Mutating a nanobody against a nucleotidyl transferase domain

The target, a polymerase nucleotidyl transferase domain-containing protein from Spirochaetota (possibly one domain of it), had this sequence: MDINIADYSRTIKTILKHQLKTMILFGSRARGDFNPDSDYDFLIVLKHKEESLLDKIKNSQLDFLNQYDLLASCLVLDESEWKEEQKYPLGKNILKEGKIL

The starting binder was a 121-residue nanobody: QVQLQESGGGLVQPGGSLRLSCAASGRTGFIFSMSWFRQAPGKEREFVATARRLLGRTFYADSVQGRFTVSRDNAKNTVYLQMNSLKPEDTAVYYCAIKVIDDDLRSTEYWGQGTQVTVSS

The site centred on two acidic target loops, N35 to D39 and D69 to L71, beside a helix carrying K58, Q61 and L65. All three nanobody CDRs touched it, as did framework residue F47. Nanobody positions are numbered sequentially, without an antibody scheme. Every structure and binding effect here was inferred by computation, and none was observed. Each variant was made from the running best, initially the starting nanobody, and compared with it.

The first variant carried S107→Y in CDR3, where serine had hydrogen-bonded to target D39. For binding, the mutation was predicted to be very harmful. No reliable complex emerged, perhaps because the ring needed more room than the serine had occupied.

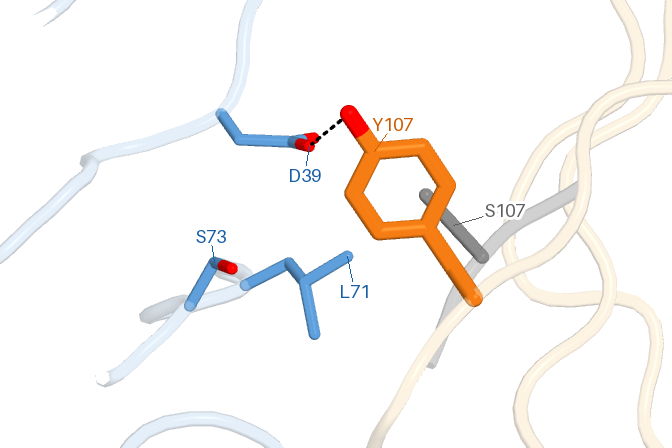
S107→Y beside target D39, L71 and S73, with the old side chain gray, the new one orange and target residues blue. Throughout, dashed lines are the polar contacts of just the one model drawn; some don't hold up in repeat predictions, and the text doesn't count them.

Next came L54→Y and F59→L in CDR2, with L105→N in CDR3. L54 had packed against target L65 and D69, F59 against P36, and L105 against Q61 and L62. Together they greatly weakened the modelled interaction, leaving no dependable binding arrangement. Three nonpolar side chains had changed at once, so none could be singled out.

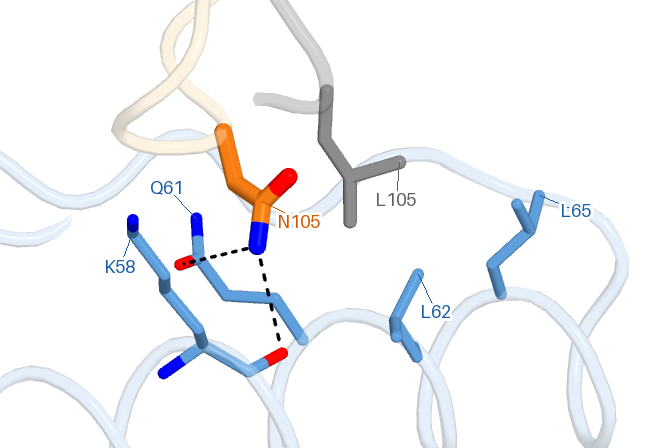
L105→N with target K58, Q61, L62 and L65.

Another variant combined L55→D, K99→Q and L105→R. In CDR2, L55 had rested on target D69. In CDR3, K99 had formed salt bridges with target D37 and D39 and a hydrogen bond to the D37 backbone, while L105 had lain against the helix. Against the running best, the prediction was far worse, and the nanobody could not be placed with certainty. Removing a positive charge and adding a negative one plausibly suited the acidic loops poorly.

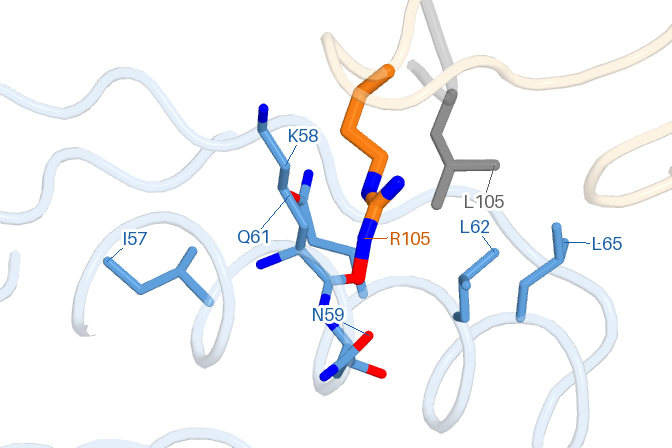
L105→R with target I57, K58, N59, Q61, L62 and L65.

L54→E was then paired with I101→L. L54 had touched target L65 and D69, and I101, in CDR3, had packed against target L71. The computed interface was likely better than that of the running best, and both mutations were carried forward. L101 still met L71, while E54 made no lasting contact. In CDR2, R57 traded a hydrogen bond to the target Y68 backbone for a salt bridge with D69, and R52 lost its bond to the P36 backbone. The new salt bridge or leucine's shape may have helped, but neither mutation was tested alone.

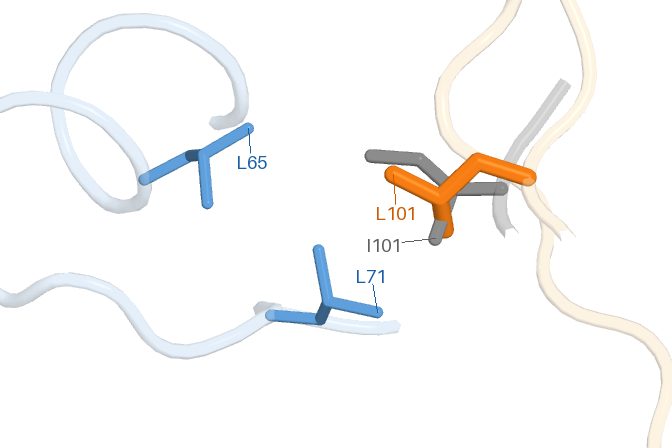
I101→L with target L65 and L71.

S107→R replaced the serine that hydrogen-bonded to target D39. This variant was expected to bind much less avidly than the running best. Yet the arginine formed a salt bridge with D39 and packed against D39 and L71, so the contacts did not explain the loss. A long charged side chain may have been costly to accommodate here.

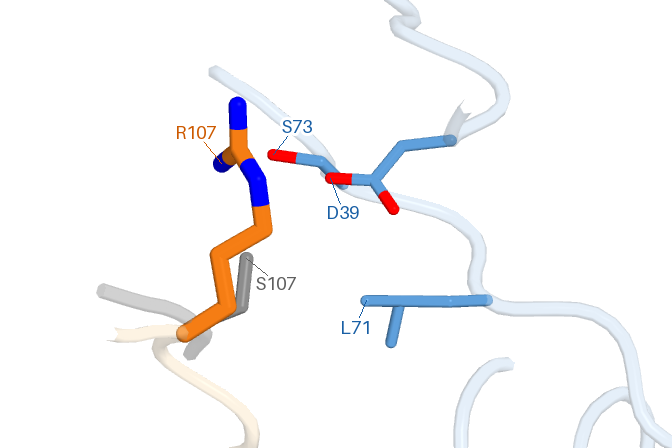
S107→R with target D39, L71 and S73.

The next variant joined L55→S to S107→R. L55 now had no persistent target contact, and S107 still held target D39. In the model, the pair appeared to impair binding severely. S55 hydrogen-bonded to target D69, and R107 made salt bridges with D39 and D41 and a hydrogen bond to S73. Since R107 alone had fared as badly, this said little against S55.

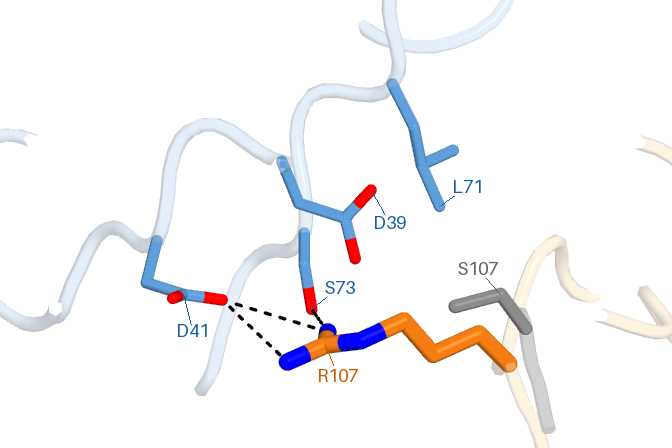
S107→R with target D39, D41, L71 and S73.

E54→L was also tried with S107→R, replacing a glutamate without regular contacts and the serine bonded to target D39. The combination was predicted to be harmful to binding. L54 packed against target L65 and made a backbone hydrogen bond to D69, and R107 paired with D39 and D41, while nanobody R52 and R57 lost their salt bridges to D69. The setback was smaller than with R107 alone, suggesting that leucine suited position 54 better than glutamate in this setting.

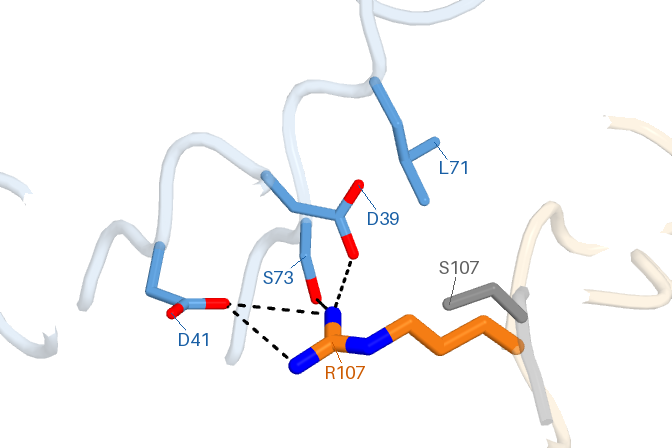
S107→R with target D39, D41, L71 and S73, in the variant carrying E54→L.

K99→P changed the lysine that linked target D37 and D39. It sharply weakened the predicted interaction, and no credible complex remained. Proline has no charge or hydrogen-bond donor and also constrains the backbone, so lost salt bridges, a distorted CDR3 or both could have been responsible.

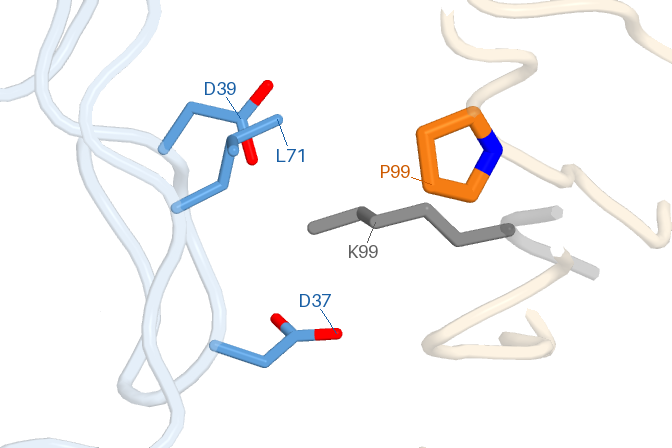
K99→P with target D37, D39 and L71.

R52→G was then combined with E54→L and S107→R. R52 had formed salt bridges with target D37 and D69 and bonded to the D69 backbone, E54 had been disengaged, and S107 had held D39. The prediction came out worse than for the running best. The nanobody shifted, G52 only grazed D69, L54 packed against target L65 and N66, and R107 paired with D39. Nanobody K99 lost its salt bridge to D37. The same variant with R52 intact had also been worse, so the glycine's own cost was unclear.

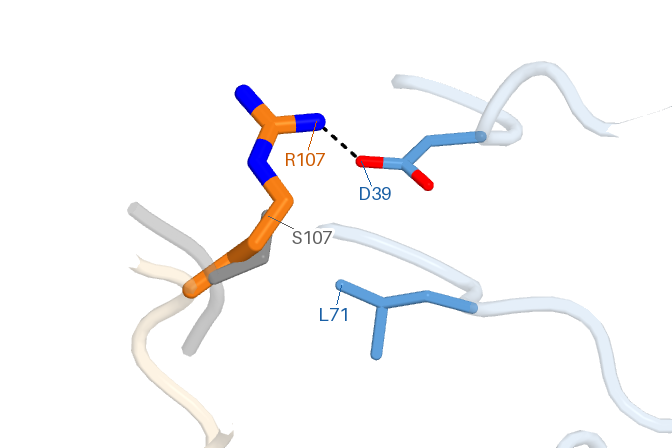
S107→R with target D39 and L71, in the variant carrying R52→G and E54→L.

F59→L and L101→S altered the side chains resting on target P36 and L71, respectively. The modelled interface was likely far worse than that of the running best, with no trustworthy placement of the nanobody. Aromatic rings pack well against proline, and serine offers leucine little nonpolar surface, so either change could have mattered.

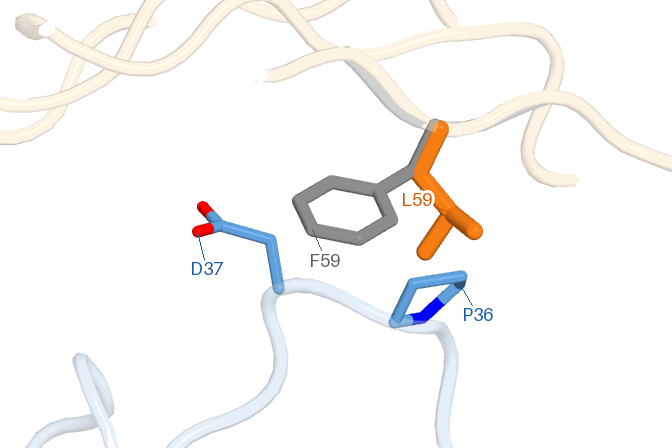
F59→L with target P36 and D37, the variant laid onto the earlier design's pose.

R52→Y exchanged the arginine that paired with target D37 and D69. The variant was predicted to bind far less avidly than the running best, and it found no convincing position on the target. The variant containing G52 had still formed a complex, albeit with other mutations, so the rigid ring may have been a problem in addition to the lost charge.

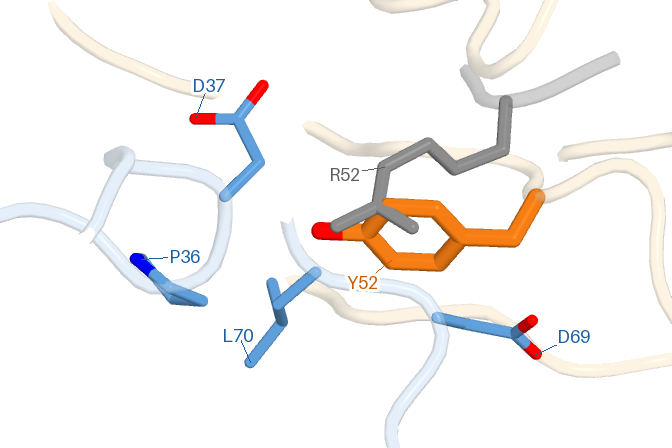
R52→Y with target P36, D37, D69 and L70.

L105→F came next, together with S107→T. L105 had packed against target Q61 and L62, and S107 had hydrogen-bonded to D39. The pair appeared to impair computed binding. F105 kept the helix contacts and added target K58, but T107 merely brushed D39 and L71. Threonine's extra methyl group may have kept its hydroxyl from bonding, although the phenylalanine could also have contributed.

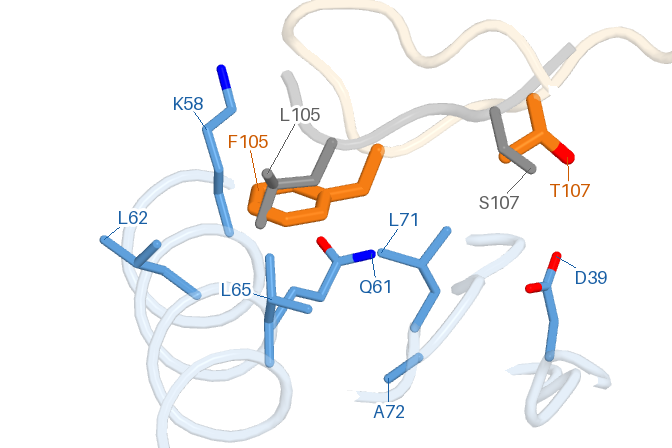
L105→F and S107→T with target D39, K58, Q61, L62, L65, L71 and A72.

The following variant carried F32→Y, E54→L and L55→S. F32, in CDR1, had packed against target L65 and L71, while neither CDR2 residue had held a consistent contact. For binding, the set was predicted to be beneficial, and it became the running best. The nanobody shifted, and Y32 stayed against L71 while hydrogen-bonding to target D39. L54 and S55 both made backbone hydrogen bonds to target D69, with S55 adding another through its side chain. Nanobody S35 gained a bond to target D37, and R52 gave up both salt bridges but bonded to the P36 backbone. Hydroxyls meeting aspartates offered a plausible reason for the gain, though the credit belonged to the set.

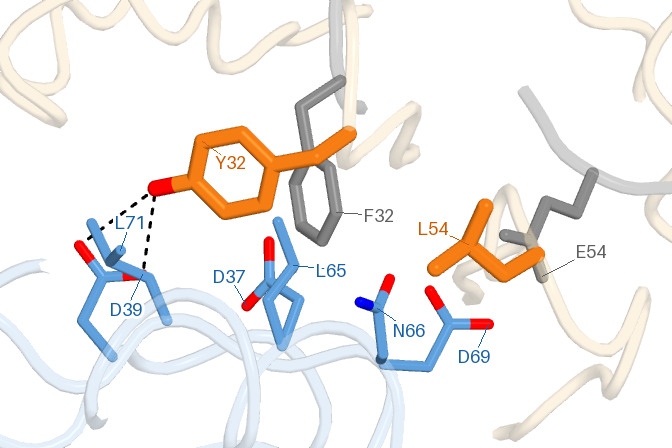
F32→Y and E54→L with target D37, D39, L65, N66, D69 and L71.

F59→L, K99→F and L105→F were then made together. F59 had covered target P36, K99 had bridged D37 and D39, and L105 had touched K58, Q61 and L62. They greatly weakened the predicted interaction, and no reliable complex formed. F105 had allowed a complex before, whereas no variant lacking F59 or K99 had, which cast suspicion on those two changes.

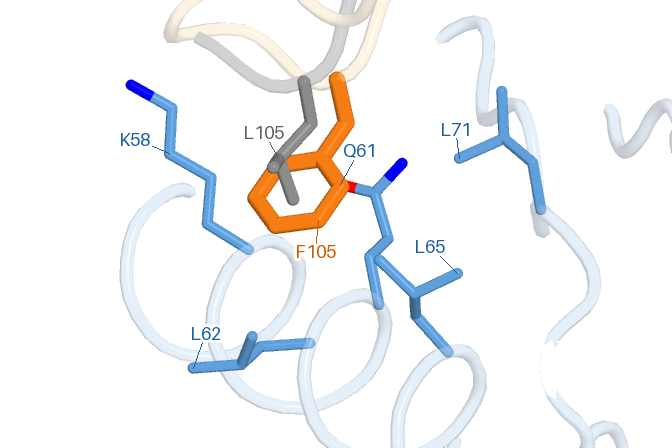
L105→F with target K58, Q61, L62, L65 and L71.

S35→D changed the CDR1 serine that hydrogen-bonded to target D37. Compared with the running best, it was predicted to be worse. The new aspartate sat against D37, so a hydrogen bond had probably given way to repulsion between like charges.

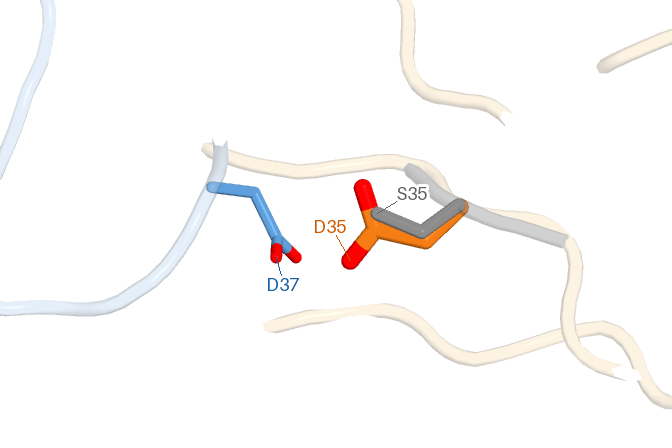
S35→D with target D37.

V100→I, L101→I and E109→Q all fell in CDR3, where only L101 of the three had maintained a contact, with target L71. The computed interface was likely worse than that of the running best. I101 still packed against L71 and the other two remained out of contact, leaving no clear explanation. The result fitted a preference for leucine at 101 without isolating it.

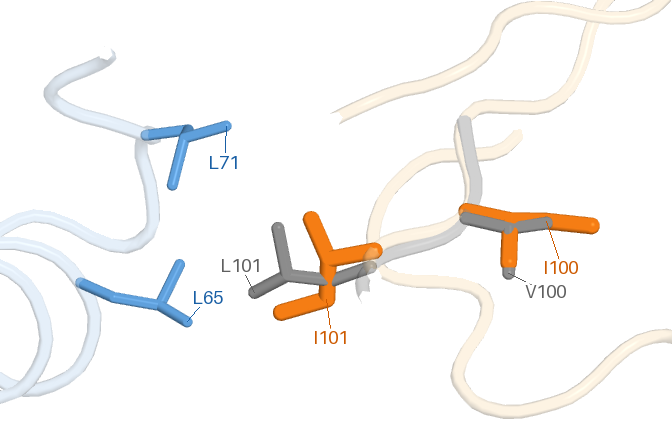
L101→I and V100→I with target L65 and L71.

D102→T replaced a CDR3 aspartate that had no stable target contact. This variant was expected to bind more avidly than the running best, and it was carried forward. T102 scarcely reached target K58, while F30 in CDR1 gained packing against target L65. The benefit was probably indirect, through loop shape or one less negative charge near an acidic site.

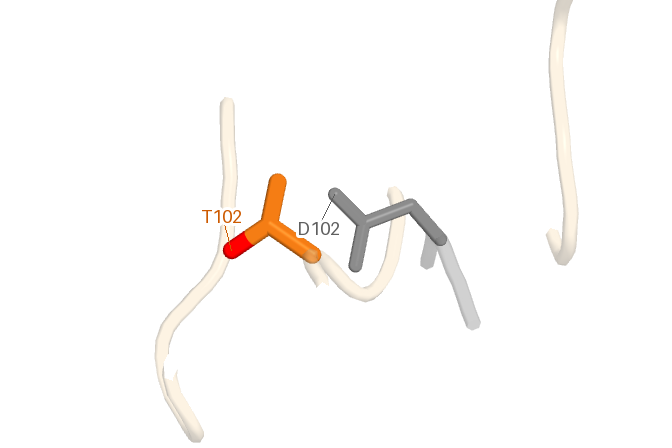
D102→T, with no target residue close enough to be drawn.

Y32→D, L54→H and T102→D were then combined. Y32 had bonded to target D39 and packed against D39 and L71, L54 had touched N66 and D69, and T102 had just reached K58. The set appeared to impair modelled binding severely. The nanobody shifted, D32 and H54 made only glancing contacts, D102 made no lasting one, and F30 left target L65. Lost packing and two added negative charges were likely causes, and T102→D undid a predicted gain.

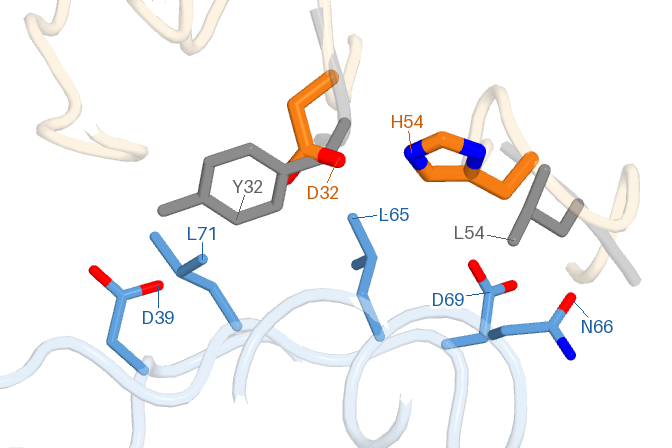
L54→H and Y32→D with target D39, L65, N66, D69 and L71.

The best design overall carried F32→Y, L55→S, I101→L and D102→T, with position 54 back at leucine. It was predicted to bind far better than the starting nanobody, through a confidently modelled interface. Its sequence was: QVQLQESGGGLVQPGGSLRLSCAASGRTGFIYSMSWFRQAPGKEREFVATARRLSGRTFYADSVQGRFTVSRDNAKNTVYLQMNSLKPEDTAVYYCAIKVLTDDLRSTEYWGQGTQVTVSS

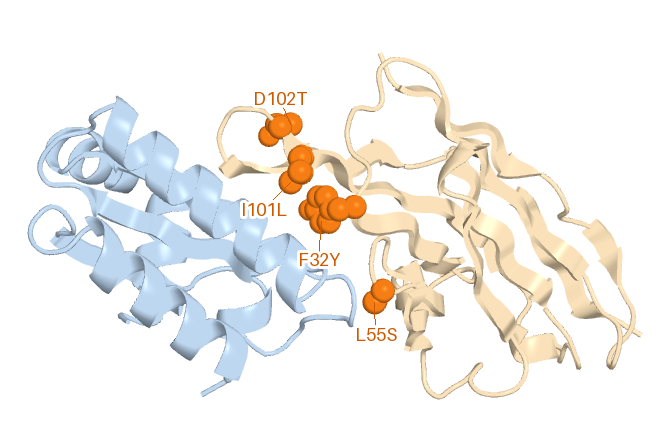
The whole final complex, with the target pale blue, the binder pale orange and side chains that differ from the start as orange spheres.

The predictions favored a binder that met target D37 and D39 with lysine at 99, small serines at 35 and 107, and tyrosine at 32. Around target D69 they favored leucine at 54 and serine at 55, with arginine at 52 also reaching the P36 backbone. Nonpolar packing came from nanobody F47 and F59 on target P36, Y32 and L101 on L71, and F30 on L65. In the final model, nanobody L105 lay against target I57, K58 and C74, and R106 paired with D41, though position 106 was never varied. Neutral threonine was preferred to aspartate at 102.

The predictions argued against anything larger than serine at 107, even when it added salt bridges, and against tyrosine at 52, aspartate at 35 or the loss of K99. Less directly, since those mutations came in groups, they discouraged an acid at 32 and smaller side chains at 59 and 101. On this acidic site, they favored well-placed hydrogen-bond donors supported by nonpolar packing over simply adding positive charge.